# Mutating a minibinder against FlhD

The starting design is a 67-residue minibinder that sits against the flagellar transcriptional regulator FlhD of Bordetella avium.

Starting design: SLSERELRRLRAIRIMERIARSLGLSLDYPEKGGELFFVAYDADTGEIWFTMSAELALRMDEQYSNQ

Target: MNTTDSSLLADIREVNLSYLLLAQRMLRQDHAASMFRLGFSTEVADILMRLSPAQLVKLASSSSVLCRFRFDDYGLLSALTQDVLGGALQQAHATILLAKQPVEEIA

The two are predicted to dock like this:
């Protein structure tokens, strides 16, 4: 727990720092396009561009991975693992998601 | 004169010392397989705050030096 958790936290910090540096570089090269590609508001983008190196490292030193996995659709992720013959799994998951409708609507 | 590789190492050390000073941390400079790394730690407790490769530190230096 302690030793493994410490190594994982260090790895998370390194990923976070690399992500934040990439985000800053993207915003410097094309601010508006990068806000769209990163999913940042103007306010967040402006703050990130103004962080000192020490502030950036401090932000990166989190127990959470700061970048968000933006694919929240199982069907899209499944397509990466399926060839031209695979469509049934994507359909089954879409059906399961649609079945989340409230059952009591009829009553 | 210093090689390009040695100049890059010095720049990586420079920014890491700046960061560590600002955060009140001490630095160690281990090498693994000929690659330089940084370990930033609290000298009073021995707690490691983070580690960083010299390559990542150099990326930080390049990005902040061109402002």
């Amino acid at each position: 727990m302690n030793t493994t958790d410490s190594s994982l936290l260090a790895d998370i910090r390194e990923v976070n720092l690399s992500y934040l540096l990439l985000a800053q570089r993207m915003l410097r090269q094309d601010h508006a396009a990068s806000m769209f590609r990163l999913g940042f508001s103007t306010e967040v983008a402006d703050i990130l561009m103004r962080l000192s190196p020490a502030q950036l490292v401090k932000l990166a030193s989190s127990s959470s991975v700061l970048c968000r996995f933006r694919f929240d659709d199982y069907g899209l992720l499944s397509a990466l693992t399926q060839d031209v013959l695979g469509g049934a799994l994507q359909q089954a998951h879409a059906t399961i998601l649609l079945a989340k409708q409230p059952v009591e609507e009829i009553a | 004169s210093l090689s390009e590789r040695e100049l890059r190492r010095l720049r990586a050390i420079r920014i890491m010392e700046r960061i560590a000073r600002s955060l009140g941390l001490s630095l160690d400079y281990p090498e693994k397989g000929g690659e330089l790394f940084f370990v930033a730690y609290d000298a009073d407790t021995g707690e490691i705050w983070f580690t960083m490769s010299a390559e990542l530190a150099l990326r930080m230096d390049e990005q902040y030096s061109n402002q």

All structures and binding changes here are computed, not measured.

The binder's first helix rests on target Pro53, Ala54 and Val57, while its third strand meets target Arg13, Leu17 and Val57. Its second helix covers target Leu17 and Leu21 and hydrogen-bonds to target Gln24. Each design is made from, and compared with, the best so far, called the template.

## Leu23Glu, Trp49Lys, Phe50Tyr, Leu56Gln

Mutating leucine 23 to glutamate, tryptophan 49 to lysine, phenylalanine 50 to tyrosine and leucine 56 to glutamine weakens predicted binding. In the template, Phe50 lies against target Val57, and Leu56 against target Glu14 and Leu17. Added polarity may spoil this packing, but the variant has no reliable placement, and no mutation can be singled out.

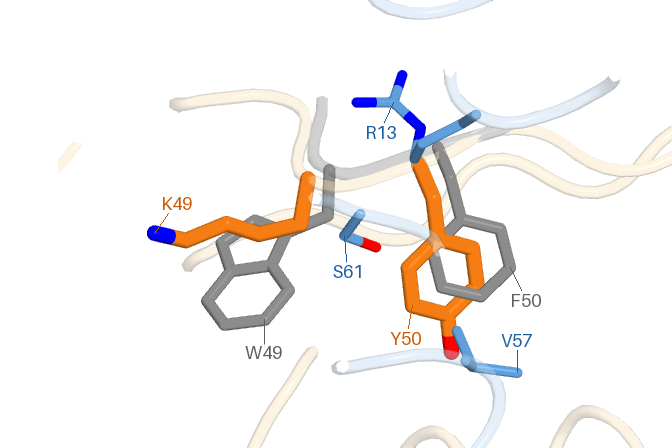
Phe50Tyr and Trp49Lys near target Arg13, Val57 and Ser61, with old side chains gray, new ones orange and target residues blue. Dashes in these pictures mark polar contacts in a single prediction; only those that persist from model to model count as bonds in the text.

## Leu56Gln, Gln63Asp, Tyr64Phe, Ser65Arg

With leucine 56 to glutamine, glutamine 63 to aspartate, tyrosine 64 to phenylalanine and serine 65 to arginine, predicted affinity comes out behind the template. Binder Gln63 and Tyr64 both hydrogen-bond to target Gln24, so replacing them may disrupt a polar network. The new contacts are too uncertain to tell.

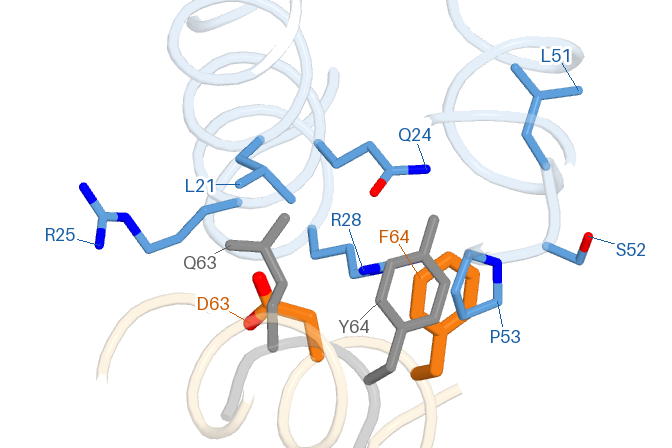
Tyr64Phe and Gln63Asp near target Leu21, Gln24, Arg25 and Pro53.

## Arg14Glu, Ile19Val, Ser26Ala, Leu58Asn

It would seem that arginine 14 to glutamate, isoleucine 19 to valine, serine 26 to alanine and leucine 58 to asparagine leave predicted affinity about where it was. Of the original residues, only Ile19 makes steady contact, with target Pro53, Ala54 and Val57. Valine keeps its branched, hydrophobic character, though how this variant docks is unclear. The template stays.

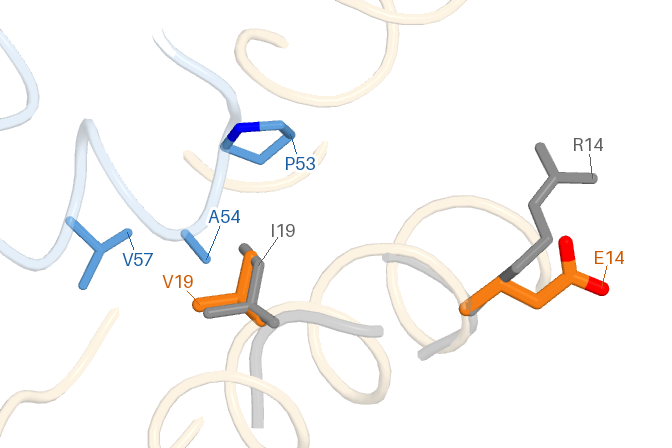
Ile19Val and Arg14Glu with target Pro53, Ala54 and Val57.

## Trp49Leu, Leu56Gln, Gln63Asn, Gln67Asn

Changing tryptophan 49 to leucine, leucine 56 to glutamine, and glutamines 63 and 67 to asparagine weakens modelled binding. In the template, the first three positions touch the target around Arg13, Leu17 and Gln24, respectively. Without a dependable model of the new complex, contacts cannot explain the loss.

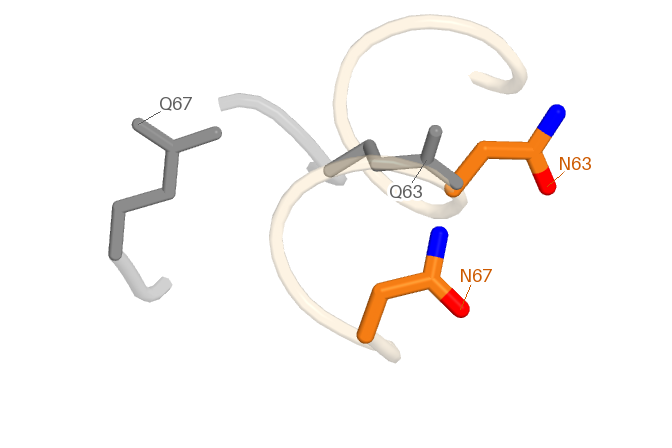
Gln63Asn and Gln67Asn, with the old binder laid onto the new pose.

## Trp49Leu, Gln63Asn

With just tryptophan 49 to leucine and glutamine 63 to asparagine, predicted affinity comes out far ahead, and this design becomes the template. Binder Trp49 has a backbone hydrogen bond to target Arg13, which Leu49 only grazes. The shorter Asn63 keeps glutamine's hydrogen bonds to target Leu21 and Gln24, and its backbone adds one to target Arg28. Binder Arg59 also gains a bond to the backbone of target Ser18.

The second helix may now sit better, although neither mutation can take sole credit. The preceding design differs only by Leu56Gln and Gln67Asn, and position 56, being at the interface, is the likelier cause of that loss.

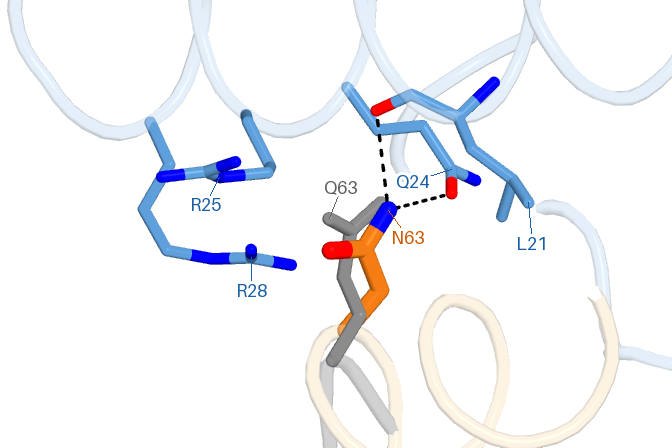
Gln63Asn with target Leu21, Gln24, Arg25 and Arg28.

## Leu23Glu, Gln67Asn

Leucine 23 to glutamate with glutamine 67 to asparagine appears to leave predicted affinity higher, and both are carried forward. Binder Leu23 rests against target Ala54 and Lys58. Glutamate keeps the alanine contact and forms a salt bridge with the lysine. Position 67 has no lasting contact before or after, so charge pairing is a plausible explanation, though it is not tested alone.

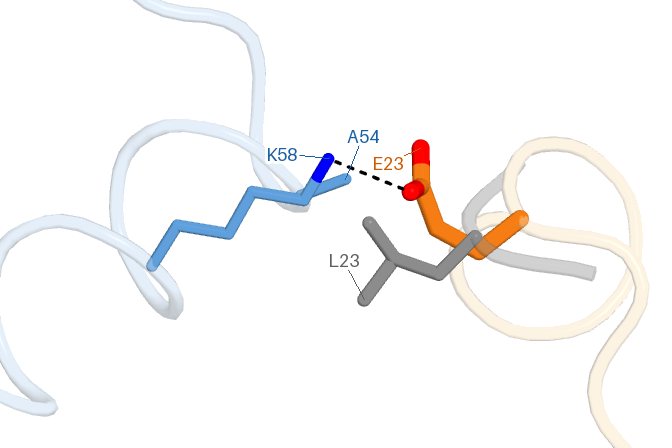
Leu23Glu with target Ala54 and Lys58.

## Ser22Glu, Tyr29Gln

Serine 22 to glutamate with tyrosine 29 to glutamine probably weakens predicted binding. Binder Ser22 brushes target Ala54, and glutamate adds only faint contact with target Ser52 and Pro53. Position 29 stays off the interface. Target Arg13 trades packing with binder Phe50 for hydrogen bonds with binder Thr51, leaving no clear cause. Neither mutation is kept.

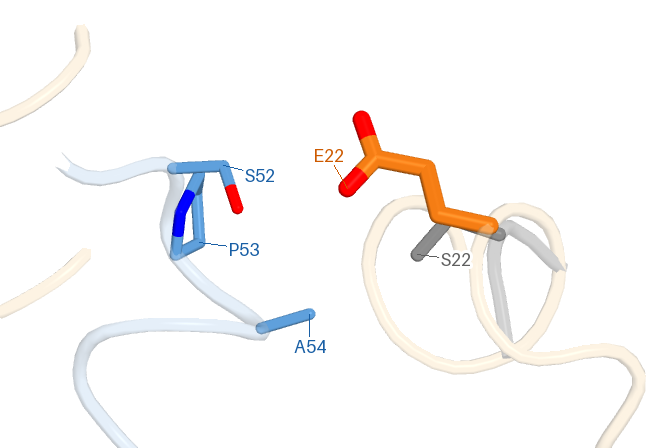
Ser22Glu with target Ser52, Pro53 and Ala54.

## Arg59Glu, Glu62Asp

With arginine 59 to glutamate and glutamate 62 to aspartate, computed affinity falls far behind the template. Binder Arg59 lies near the positive target Arg25, so reversing its charge might look helpful. However, it also hydrogen-bonds to target Ser18 and leans on target Leu21, whereas binder Glu62 has no steady partner. Losing the arginine's reach may be the cost, but the variant cannot be placed reliably.

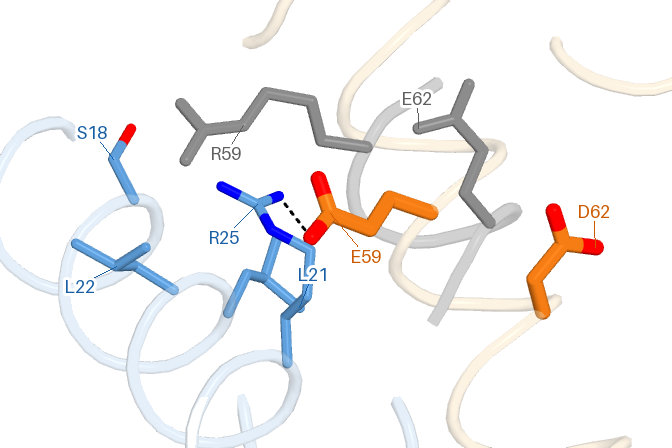
Arg59Glu and Glu62Asp with target Ser18, Leu21, Leu22 and Arg25.

## Leu7Arg, Ile19Val, Ser22Glu, Ala40Leu

It would seem that leucine 7 to arginine, isoleucine 19 to valine, serine 22 to glutamate and alanine 40 to leucine leave predicted affinity roughly level. Binder Val19 picks up target Val57, Glu22 settles against target Ala54, and Phe50 gains target Leu17, Ala60 and Ser61. Against this, the binder loses the Glu23 salt bridge and some packing by Met60 and Tyr64. These changes may cancel, and the template stays.

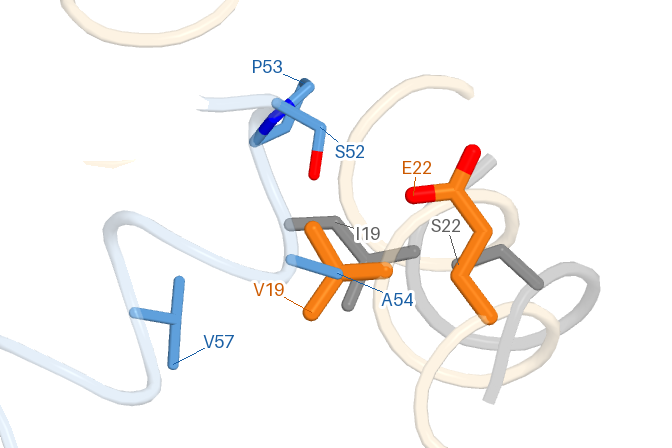
Ile19Val and Ser22Glu with target Ser52, Pro53, Ala54 and Val57.

## Leu56Gln, Glu62Asp

Leucine 56 to glutamine with glutamate 62 to aspartate greatly weakens predicted binding. Binder position 56 shifts from target Glu14 and Ser18 to target Leu17, while Asp62 skims target Arg25. The first helix loses packing on target Pro53 and the salt bridge to target Lys58, suggesting that the whole binder sits differently.

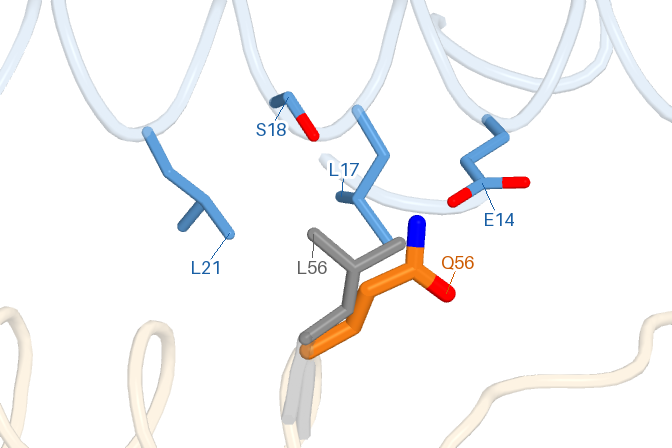
Leu56Gln with target Glu14, Leu17, Ser18 and Leu21.

## Ile19Val, Ser22Glu, Phe38Leu, Ala40Leu

With isoleucine 19 to valine, serine 22 to glutamate, phenylalanine 38 to leucine and alanine 40 to leucine, predicted affinity comes out slightly ahead, giving a new template. Binder Val19 again reaches target Val57, Glu22 meets target Ala54, and Phe50 spreads onto target Leu17, Ala60 and Ser61. Binder Leu40 just reaches target Val57, and Leu38 makes no steady contact. This time the salt bridge survives, which may let the extra packing count.

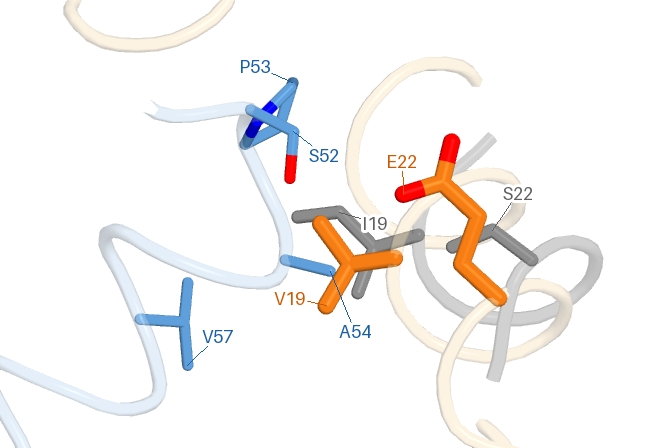
Ile19Val and Ser22Glu beside target Ser52, Pro53, Ala54 and Val57.

## Leu56Gln, Tyr64Phe

Leucine 56 to glutamine with tyrosine 64 to phenylalanine seems to leave computed affinity lower. Binder Gln56 gains hydrogen bonds to target Glu14 and Ser18, but binder Arg59 loses its hold on that serine. Lacking a hydroxyl, Phe64 keeps most of the ring packing but drops the bonds to target Gln24 and the Leu51 backbone. Either mutation could be responsible: a new hydrogen bond need not help if it displaces another.

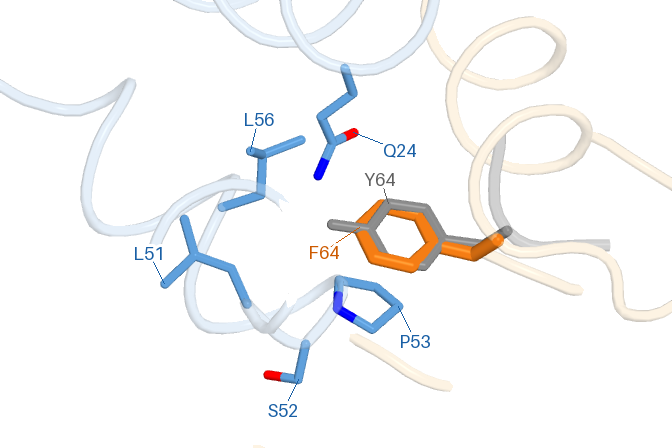
Tyr64Phe with target Gln24, Leu51, Ser52, Pro53 and Leu56.

## Tyr29Gln, Glu62Asp

Tyrosine 29 to glutamine with glutamate 62 to aspartate leaves predicted binding essentially unchanged, and the template stays. Neither original residue holds the target, and Asp62 only grazes target Arg28. This tolerance suggests that the earlier losses involving Asp62 owe more to Arg59Glu and Leu56Gln.

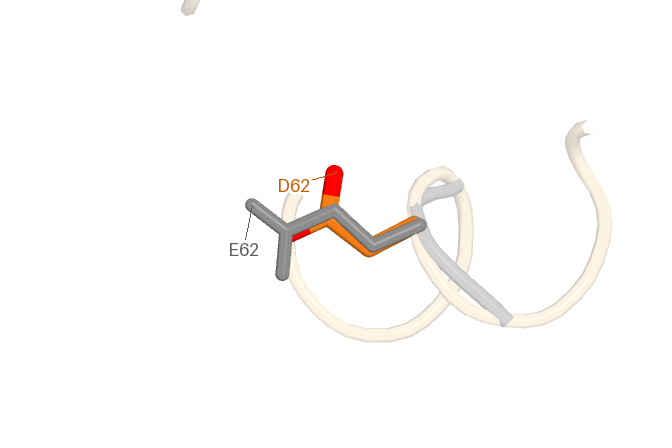
Glu62Asp, with no target residue close enough to draw.

## Leu40Val, Asn63Met

With leucine 40 to valine and asparagine 63 to methionine, predicted affinity comes out far behind. Binder Leu40 hardly meets the target, whereas Asn63 hydrogen-bonds to target Leu21, Gln24 and Arg28. Methionine lacks the side-chain amide, a likely cause, although the new arrangement is uncertain.

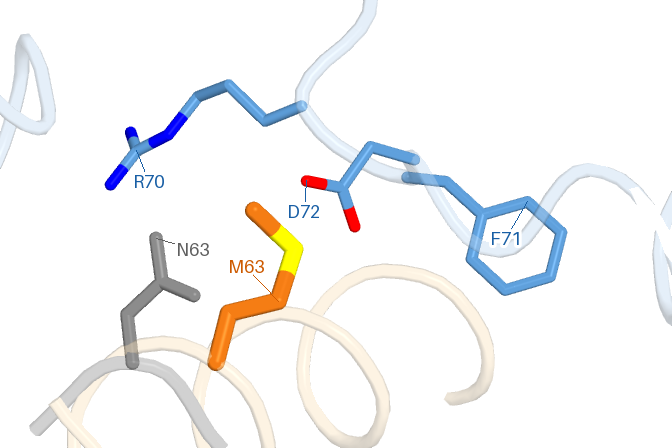
Asn63Met near target Arg70, Phe71 and Asp72, with the old binder laid onto the new pose.

## What the target wants

The best design is the template formed by adding Ile19Val, Ser22Glu, Phe38Leu and Ala40Leu to Trp49Leu, Gln63Asn, Leu23Glu and Gln67Asn. It is predicted to bind far better than the start, with moderate confidence in its interface.

Final design: SLSERELRRLRAIRIMERVAREEGLSLDYPEKGGELFLVLYDADTGEILFTMSAELALRMDENYSNN

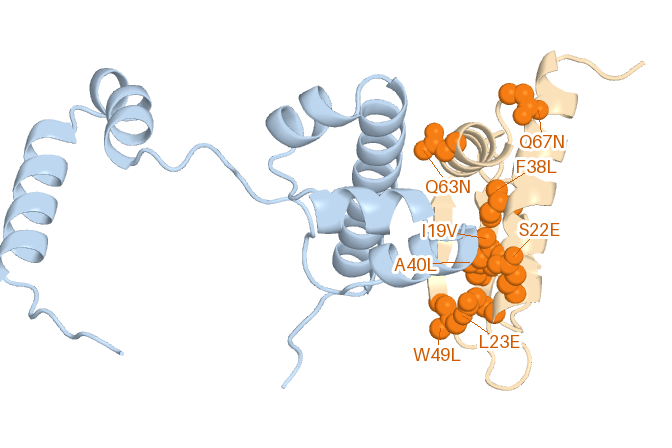
The final complex, with the target pale blue, the binder pale orange and mutated side chains as orange spheres.

The predictions favor a hydrophobic center, with binder Val19, Phe50, Met52, Leu56 and Met60 covering target Leu17, Leu21, Pro53 and Val57. Around it they favor specific polar partners: an acid at 23 for target Lys58, arginine at 59 for target Ser18, and a short amide at 63 and tyrosine at 64 for target Gln24 and nearby backbone. Leucine at 49 accompanies that amide in the largest gain.

They disfavor glutamine at 56, since every design carrying it falls behind. They also caution against an acid at 59, aspartate or methionine at 63, and phenylalanine at 64, though each appears only alongside other mutations.